# Nanobody design against a Bacillota DUF2442 domain-containing protein

Target, the DUF2442 domain-containing protein (possibly one domain of it): MQDYFPVVVQVIPLDNYHVQVFFDNGKIVEYDASSLLQGEVFKPLQDIQVFKDTCTVLNDTLAWDISGDRSLSECIDLDPFMLYELESINHLIA

Starting nanobody (VHH): AVQLQASGGGFVQPGGSLRLSCAASGFTSSSPVMGWFRQAPGKEREFVSYISYSGSRTYYEDSVKGRFTISRDNSKNTVYLQMNSLRAEDTATYYCAASQLHSPYEDLYDYWGQGTQVTVSS

Predicted structure:
């Protein structure tokens, strides 16, 4: 079906500010989040431990819960269609 | 090259309506999150609304809730802002912008259009 709506089910943050993103249909992509760190609200993520600790799934997509309260109105999340169009890395992960 | 072209601005009386359009081209992947911002002369640019790629998520600045409606037609790569019950304080240049993020923060928008003027006056 050409009208699949991507749903992220798992994210794994890496030490290089990349995130492995797992969709519910089995596709896995690697997103380079380093450019996001230039945004004022994302500056705390320049600390790699904060980047990894706050990285989560919210609203069925990749997000960072910087406030720690999982408020959907206060979380900034990525549009999952953009993530889904990234080249799959399934062949690199058995 | 990414291009965003805003149009549909004009002169309208208070209580009137306008519909703005933002035509997008040059993206190498899916259409992004699209937002509307506005700037009155001598003021800082302020957030108005955004819409997700699918159109399923929308968000509005409090002063425009219930009066403005954002929508999109991905077959035309175009985003719309229907502005109803317009007030003098809505007078501004309206800009469309694109981002990877569902966000009201303008520094997270990577691409910007030229803007279209909306003037609300009696």
């Amino acid at each position: 079906m050409q009208d699949y709506f991507p749903v992220v089910v798992q994210v794994i943050p890496l030490d290089n500010y990349h995130v492995q993103v797992f969709f519910d249909n089995g596709k896995i992509v690697e997103y380079d989040a380093s450019s996001l760190l230039q945004g004022e609200v994302f500056k705390p993520l320049q600390d790699i431990q904060v980047f990894k600790d706050t990285c989560t799934v919210l609203n069925d997509t990749l997000a960072w819960d910087i406030s720690g309260d999982r408020s959907l109105s206060e979380c900034i999340d990525l549009d999952p269609f953009m993530l889904y169009e990234l080249e799959s890395i399934n062949h690199l992960i058995a | 090259a990414v291009q965003l072209q805003a149009s549909g601005g004009g002169f309208v009386q208070p209580g009137g309506s306008l519909r703005l359009s933002c035509a997008a081209s040059g993206f190498t992947s899916s259409s992004p999150v699209m937002g509307w911002f506005r700037q009155a002369p001598g003021k800082e640019r302020e957030f108005v609304s955004y819409i997700s790629y699918s159109g399923s998520r929308t968000y509005y600045e409090d002063s425009v809730k219930g009066r403005f409606t954002i929508s999109r037609d991905n077959s035309k790569n175009t985003v719309y802002l229907q502005m109803n019950s317009l007030r003098a304080e809505d007078t501004a240049t309206y800009y469309c912008a694109a981002s990877q993020l569902h966000s009201p923060y303008e520094d997270l928008y990577d691409y910007w259009g030229q803007g279209t003027q909306v003037t609300v006056s009696s």

The site on the target combined a hydrophobic patch (L36, V41, F42, I76 and L78), two loop aspartates (D77 and D79) and a helix carrying F81, M82 and E85. The binder's CDR3 covered the patch with L101, Y105 and L108, while its Q100 and H102 paired backbone to backbone with target D79 and D77. In CDR2, Y53 and S54 lay against target F81, and R57 formed a salt bridge with target D77. In CDR1, S30 hydrogen-bonded to target E85 and V33 rested on target D79.

Residues are numbered sequentially along each chain, not by an antibody scheme. All mutations were in the binder, and each variant was built on and compared with the best design so far, called the reference. The structures and binding effects were computed, not measured, and may be mistaken.

## S52K + L101H

The predicted effect of S52K + L101H on binding was detrimental. S52 had only grazed target D79, whereas L101 had sat among target L36, F42, I76 and L78. The variant could not be placed reliably on the target. Polar histidine may have suited that patch poorly, or lysine may have lacked room, but the two effects could not be separated.

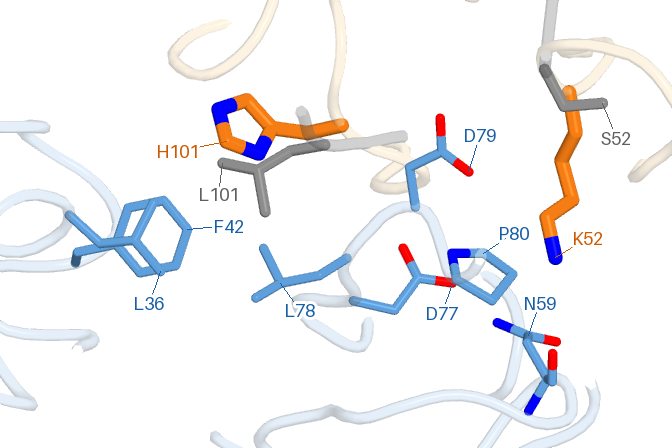
L101H and S52K near target L36, F42, D77, L78 and D79, with old side chains gray, new ones orange and target residues blue. Each close-up shows one of several predicted models, with close polar atoms joined by dashes; the description keeps to bonds found in a majority of the models.

## Y53E

Versus the reference, Y53E was predicted to bind worse. The tyrosine had leaned on target F81 and made a backbone hydrogen bond to target D79. No dependable pose emerged with glutamate, which plausibly gave up aromatic packing while bringing negative charge to an already acidic surface.

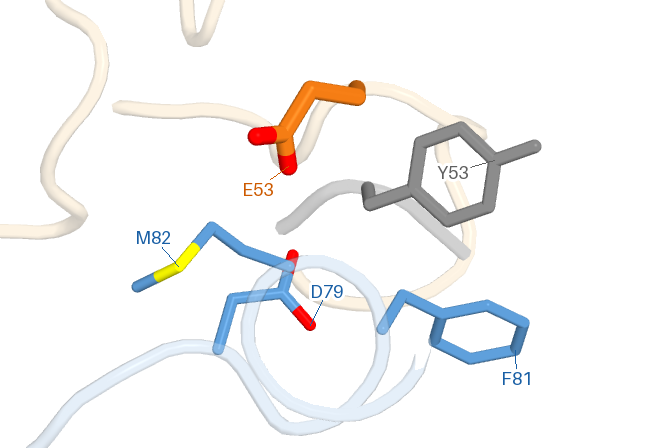
Y53E beside target D79, F81 and M82.

## S103T

Per the model, binding moved upward after S103T, and this variant became the reference. Serine and threonine both merely brushed target I76, so the contacts did not explain the gain. The branched threonine may have steadied CDR3 next to H102.

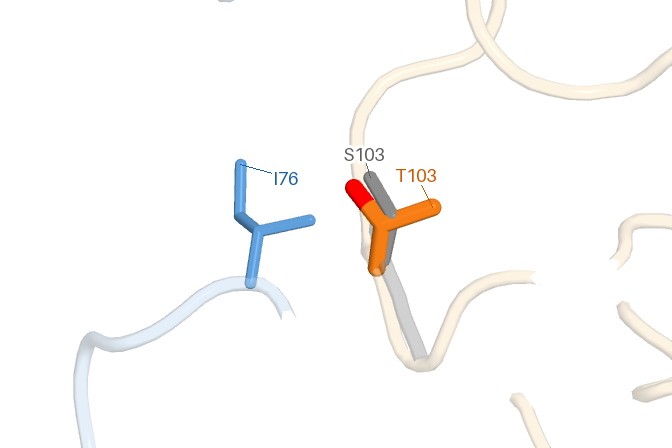
S103T with target I76.

## Y53R + Y105E

Y53R + Y105E was predicted to impair binding severely. It removed two aromatic rings, one that had met target F81 from position 53 and one that had covered target V41 and I76 from position 105. With no trustworthy pose, the likeliest reading was that a charged side chain could not replace at least one of them.

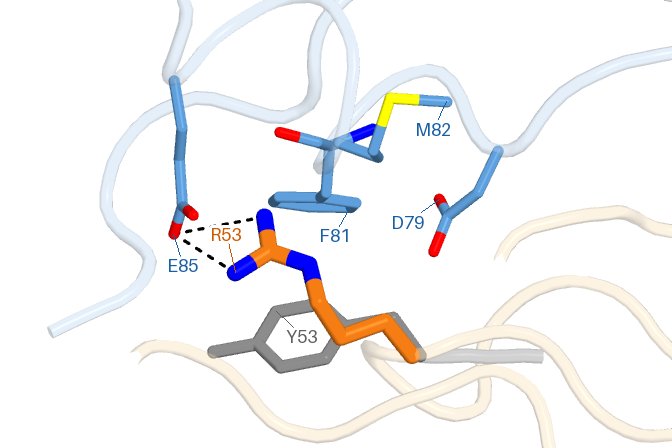
Y53R near target D79, F81, M82 and E85.

## S29N + Y105E

S29N + Y105E left the binder neither tighter nor looser in the prediction, and was not kept. Position 29 stayed in marginal contact with target E85. E105 lost the tyrosine's packing on target V41 and only skimmed target I76. Unless S29N compensated, that ring was dispensable, which pointed to Y53R as the main liability in the preceding variant.

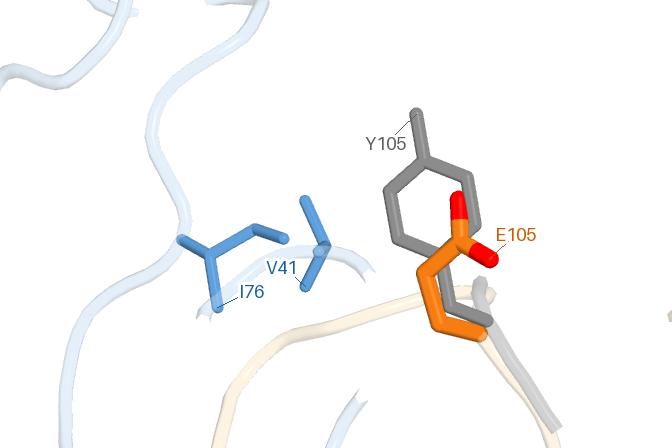
Y105E with target V41 and I76.

## H102N

The computed effect of H102N was strongly detrimental. Besides pairing with the backbone of target D77, the histidine had nestled against target D77 and D79 and hydrogen-bonded to both. Asparagine yielded no reliable complex. Although it can also donate hydrogen bonds, it is shorter and cannot take a positive charge, so it may have failed to bridge the two acids.

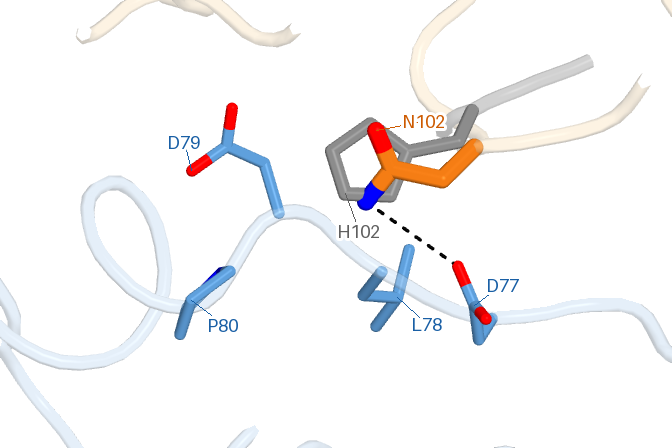
H102N beside target D77, L78, D79 and P80.

## S52R

Compared with the reference, S52R was predicted to bind far worse. Serine had made only a glancing contact with target D79, and the arginine variant had no well-defined pose. A positive charge might seem attractive near an aspartate, but the long side chain probably needed more space than this position offered.

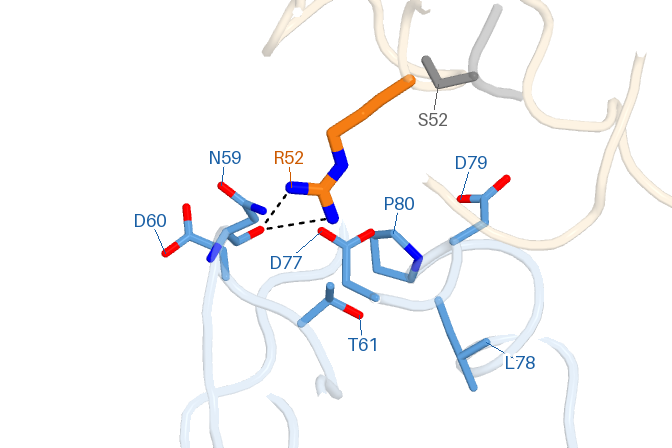
S52R among target N59, D60, T61, D77 and D79.

## S54L

Modelled binding moved downward after S54L. The serine had fitted against target F81, and with leucine the binder's placement became uncertain. Leucine often suits an aromatic neighbor, but here its bulk may have disturbed a contact that was already close.

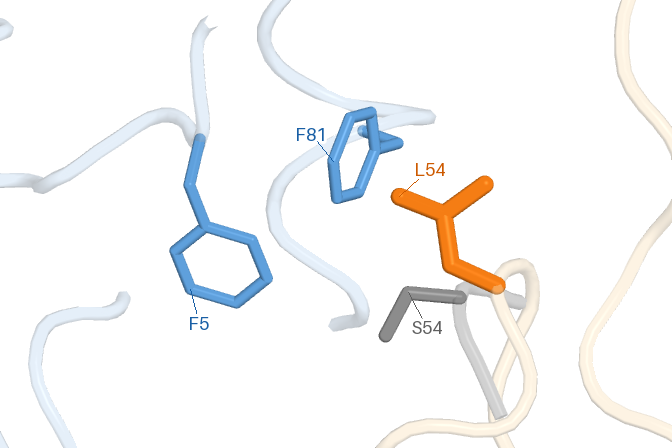
S54L with target F5 and F81.

## S52Y

S52Y was expected to impair binding greatly. The serine's light touch on target D79 gave way to a complex that could not be modelled with confidence. Lysine, arginine and tyrosine at position 52 had now all appeared in poorer variants, the latter two alone, suggesting a limit on size regardless of charge.

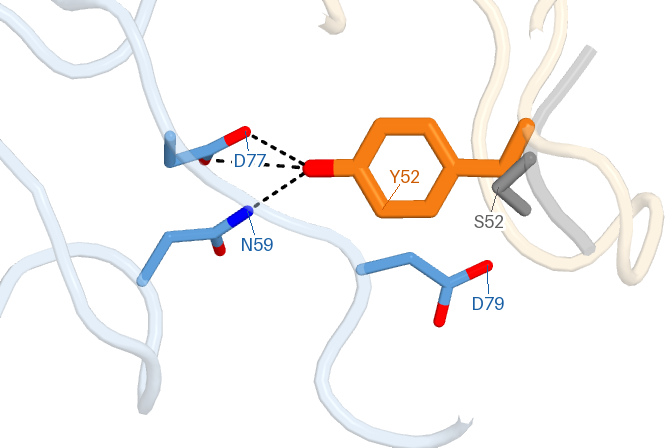
S52Y near target N59, D77 and D79.

## Q100L

Q100L made the nanobody a looser binder in the prediction. Leucine preserved the backbone pairing with target D79 and the contact with target M82, but lost glutamine's hydrogen bond to target Y31. That bond, which a hydrocarbon side chain cannot make, was the most likely source of the difference.

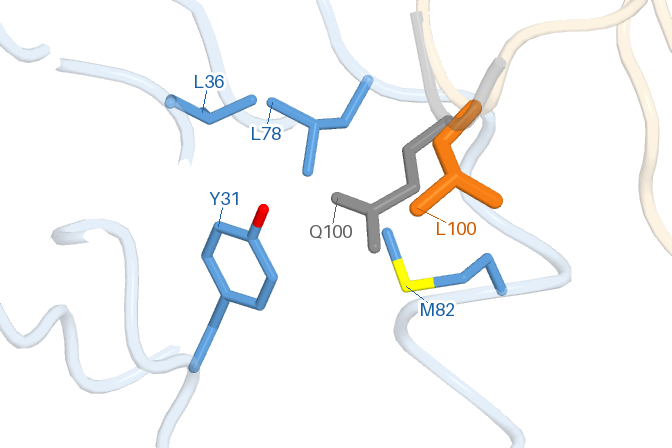
Q100L among target Y31, L36, L78 and M82.

## Y53D + H102V

The predicted effect of Y53D + H102V was highly detrimental, and no credible pose remained. Aspartate replaced the ring that had rested on target F81, and valine's side chain could not reproduce histidine's hydrogen bonds to target D77 and D79. Both positions had been sensitive to single mutations, so either could have contributed.

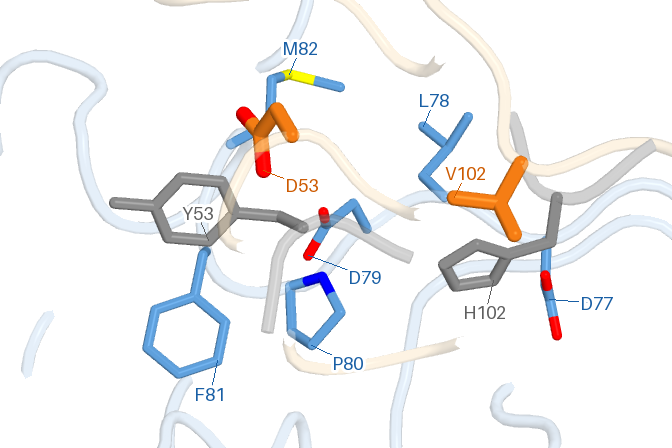
H102V and Y53D along target residues D77 to M82.

## L101F + D107E

Versus the reference, L101F + D107E was predicted to bind far better, and both mutations were carried forward with S103T. F101 met the same target residues as leucine (L36, F42, I76 and L78), and its larger ring probably filled the space among them more completely.

D107 had hydrogen-bonded to the backbone of target E40. Longer by one methylene, E107 bonded to the backbones of both target E40 and V41 and lay along the target loop from G39 to V41. Backbone NH groups are good partners for a carboxylate, which may explain how an acid suited this acidic target. Neither mutation was tried alone, so the gain belonged to the pair.

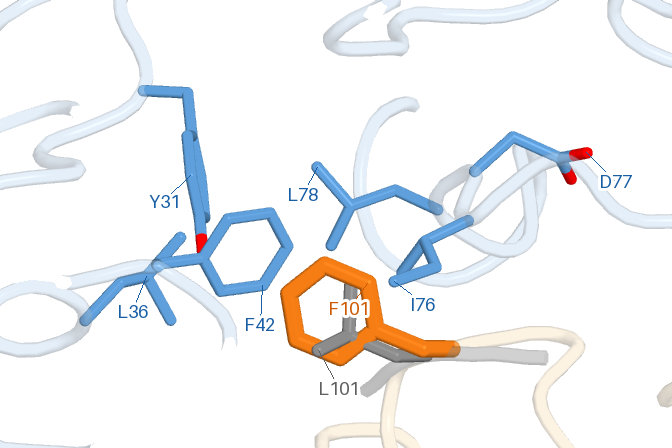
L101F among target Y31, L36, F42, I76 and L78.

## V33Y

Per the model, binding moved sharply downward after V33Y. Valine had sat directly against target D79, and the tyrosine variant could not be positioned reliably. The much larger ring may have crowded the target loop that binder Q100 and H102 also held.

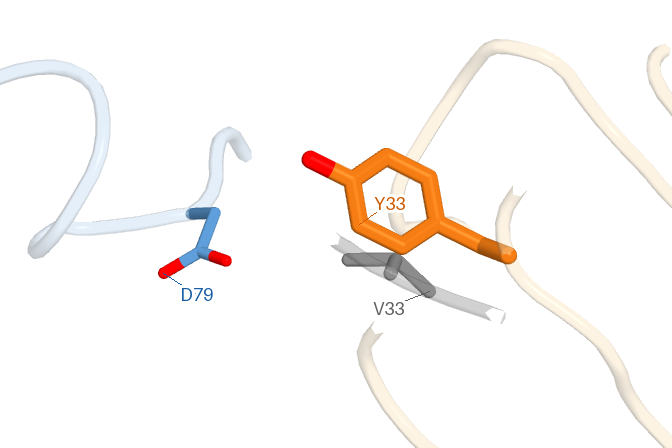
V33Y with target D79.

## P104Y

P104Y was predicted to improve binding, and it joined the reference. Neither proline nor tyrosine kept a persistent contact with the target, leaving the gain unexplained by contacts. Removing proline's backbone constraint may have let CDR3 settle more favorably.

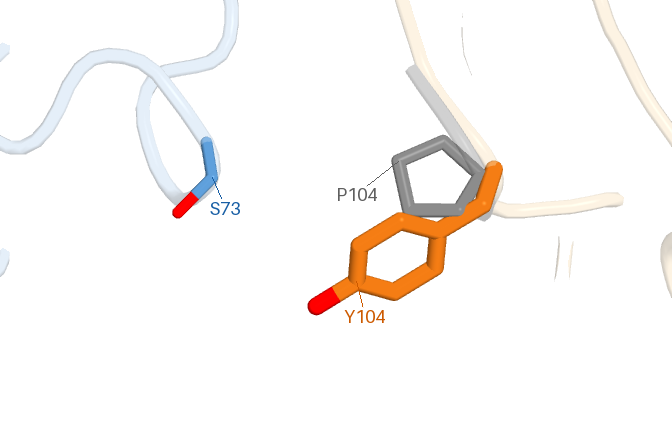
P104Y near target S73.

## S30T + Q100E

S30T + Q100E gave a looser binder than the reference in the model. By this stage S30 only grazed target M82, and T30 added a faint contact with target E85. E100 retained the hydrogen bond to target Y31, the backbone pairing with target D79 and the packing against target M82, and also reached target L78. Binder Y104 gained a hydrogen bond to target E74.

These contacts did not account for the decline. One possibility was the cost of partly burying a negative charge near target D79, although S30T could not be excluded.

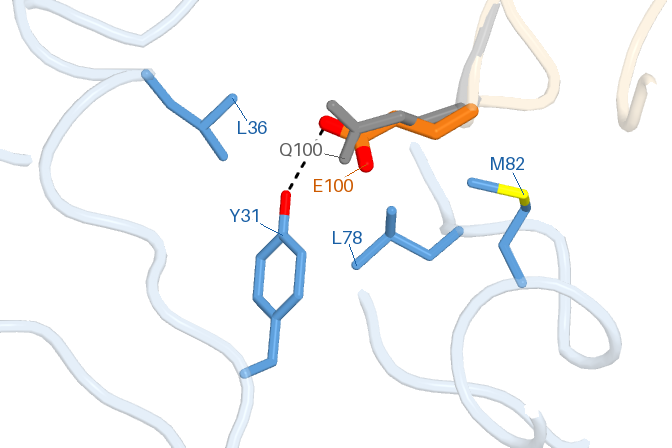
Q100E among target Y31, L36, L78 and M82.

## Q100L on the updated reference

The computed effect of Q100L on this reference was strongly detrimental. As before, the hydrogen bond to target Y31 disappeared while the contacts with target D79 and M82 survived. The repeat supported a role for the glutamine amide, though the contacts did not show why the penalty was larger.

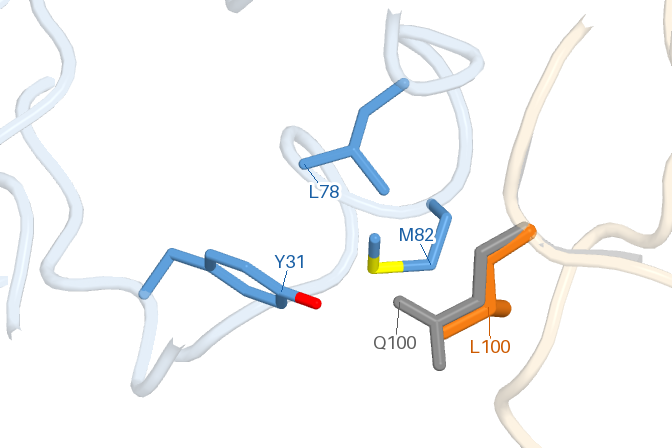
Q100L beside target Y31, L78 and M82.

## Y53W + Q100L

Against the reference, Y53W + Q100L was predicted to bind far worse. Tryptophan kept the backbone hydrogen bond to target D79 and the packing with target F81, and binder Y104 picked up a hydrogen bond to target E74. L100 again lacked the bond to target Y31. Since Q100L alone had carried a large penalty, tryptophan's own effect remained unknown, beyond its not rescuing the variant.

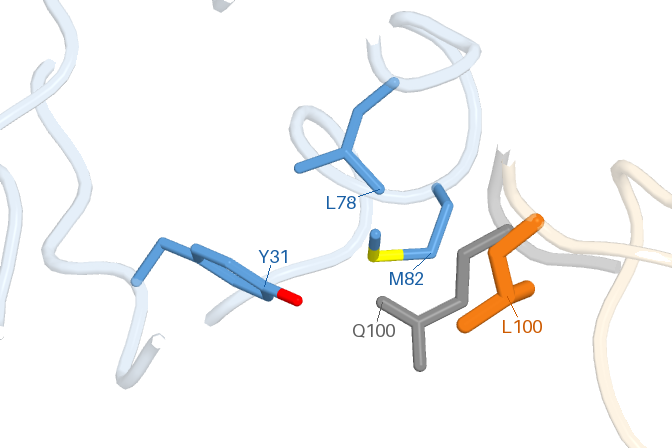
Q100L with target Y31, L78 and M82.

## E106A

Modelled binding moved downward after E106A. Neither residue made a lasting contact with the target, so the interface offered no direct explanation. The glutamate may have helped maintain the shape of CDR3.

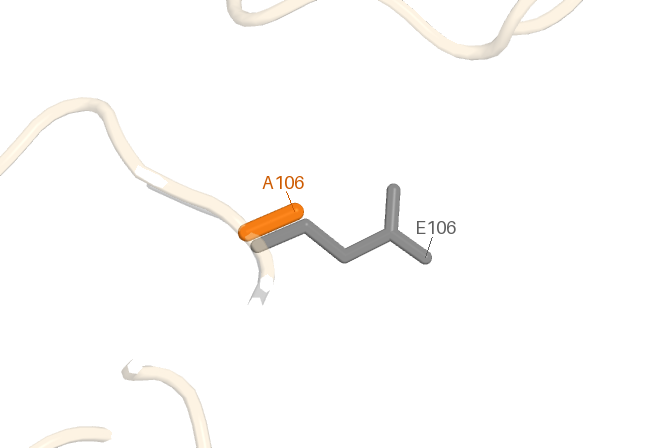
E106A, with no target residue near enough to be drawn.

## S56D

S56D made no appreciable difference to predicted binding and was not retained. Serine had had no stable partner on the target, whereas aspartate reached target F5. Binder S54 lost its own contact with that same residue, so the two changes may have cancelled.

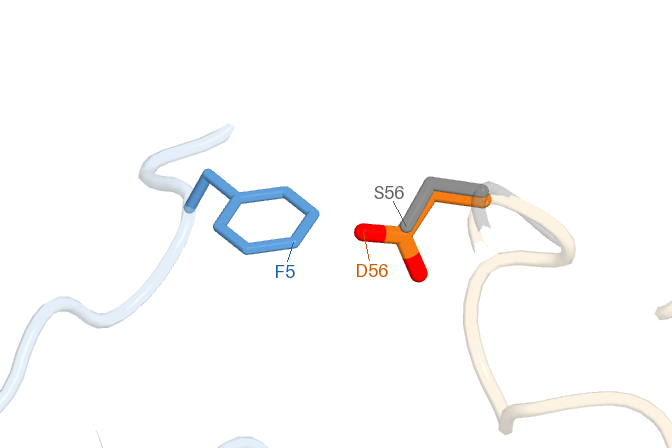
S56D with target F5.

## The best design: L101F + S103T + P104Y + D107E

Final sequence: AVQLQASGGGFVQPGGSLRLSCAASGFTSSSPVMGWFRQAPGKEREFVSYISYSGSRTYYEDSVKGRFTISRDNSKNTVYLQMNSLRAEDTATYYCAASQFHTYYEELYDYWGQGTQVTVSS

This design was predicted to bind far better than the starting nanobody, and its interface was modelled with confidence. All four retained mutations lay in CDR3. CDR2 still engaged target F81, D79, D77 and N59, with binder S54 also reaching target F5. In CDR1, S29 now rested against target E85, and P32 against target D79 and M82.

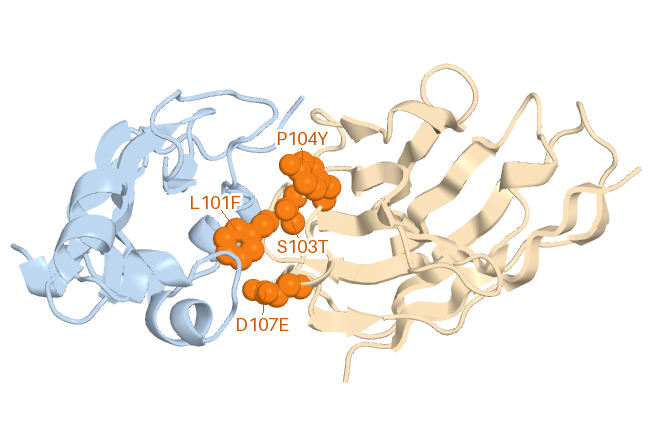
The whole final complex, with the target pale blue, the binder pale orange and the side chains that differ from the start as orange spheres.

## What this target wants from a binder

The predictions favored a CDR3 that paired with the target backbone at D77 and D79 while covering the adjacent hydrophobic patch. Binder positions 100 to 102 appeared to carry this arrangement: a neutral glutamine at 100 to hydrogen-bond with target Y31, a large hydrophobic residue at 101 against target L36, F42, I76 and L78, and histidine at 102 to engage both aspartates. The largest predicted gain came from phenylalanine at 101 together with glutamate at 107, which reached the backbone of target E40 and V41. Binder T103, Y104 and E106 were also preferred despite little direct contact, perhaps through loop shape.

Outside CDR3, the predictions favored an aromatic residue at binder position 53 against target F81, with compact side chains at 33, 52 and 54. Binder R57 and L108 kept their contacts from start to finish but were never varied. Binder positions 29, 56 and 105 appeared more tolerant, on limited evidence.

The changes to avoid, as far as the predictions went, were added bulk at binder positions 33, 52 or 54, charge at 53, and loss of the glutamine at 100 or the histidine at 102. Although the site was acidic, every variant that introduced lysine or arginine at 52 or 53 was predicted to bind worse, suggesting that local fit mattered more there than opposite charge.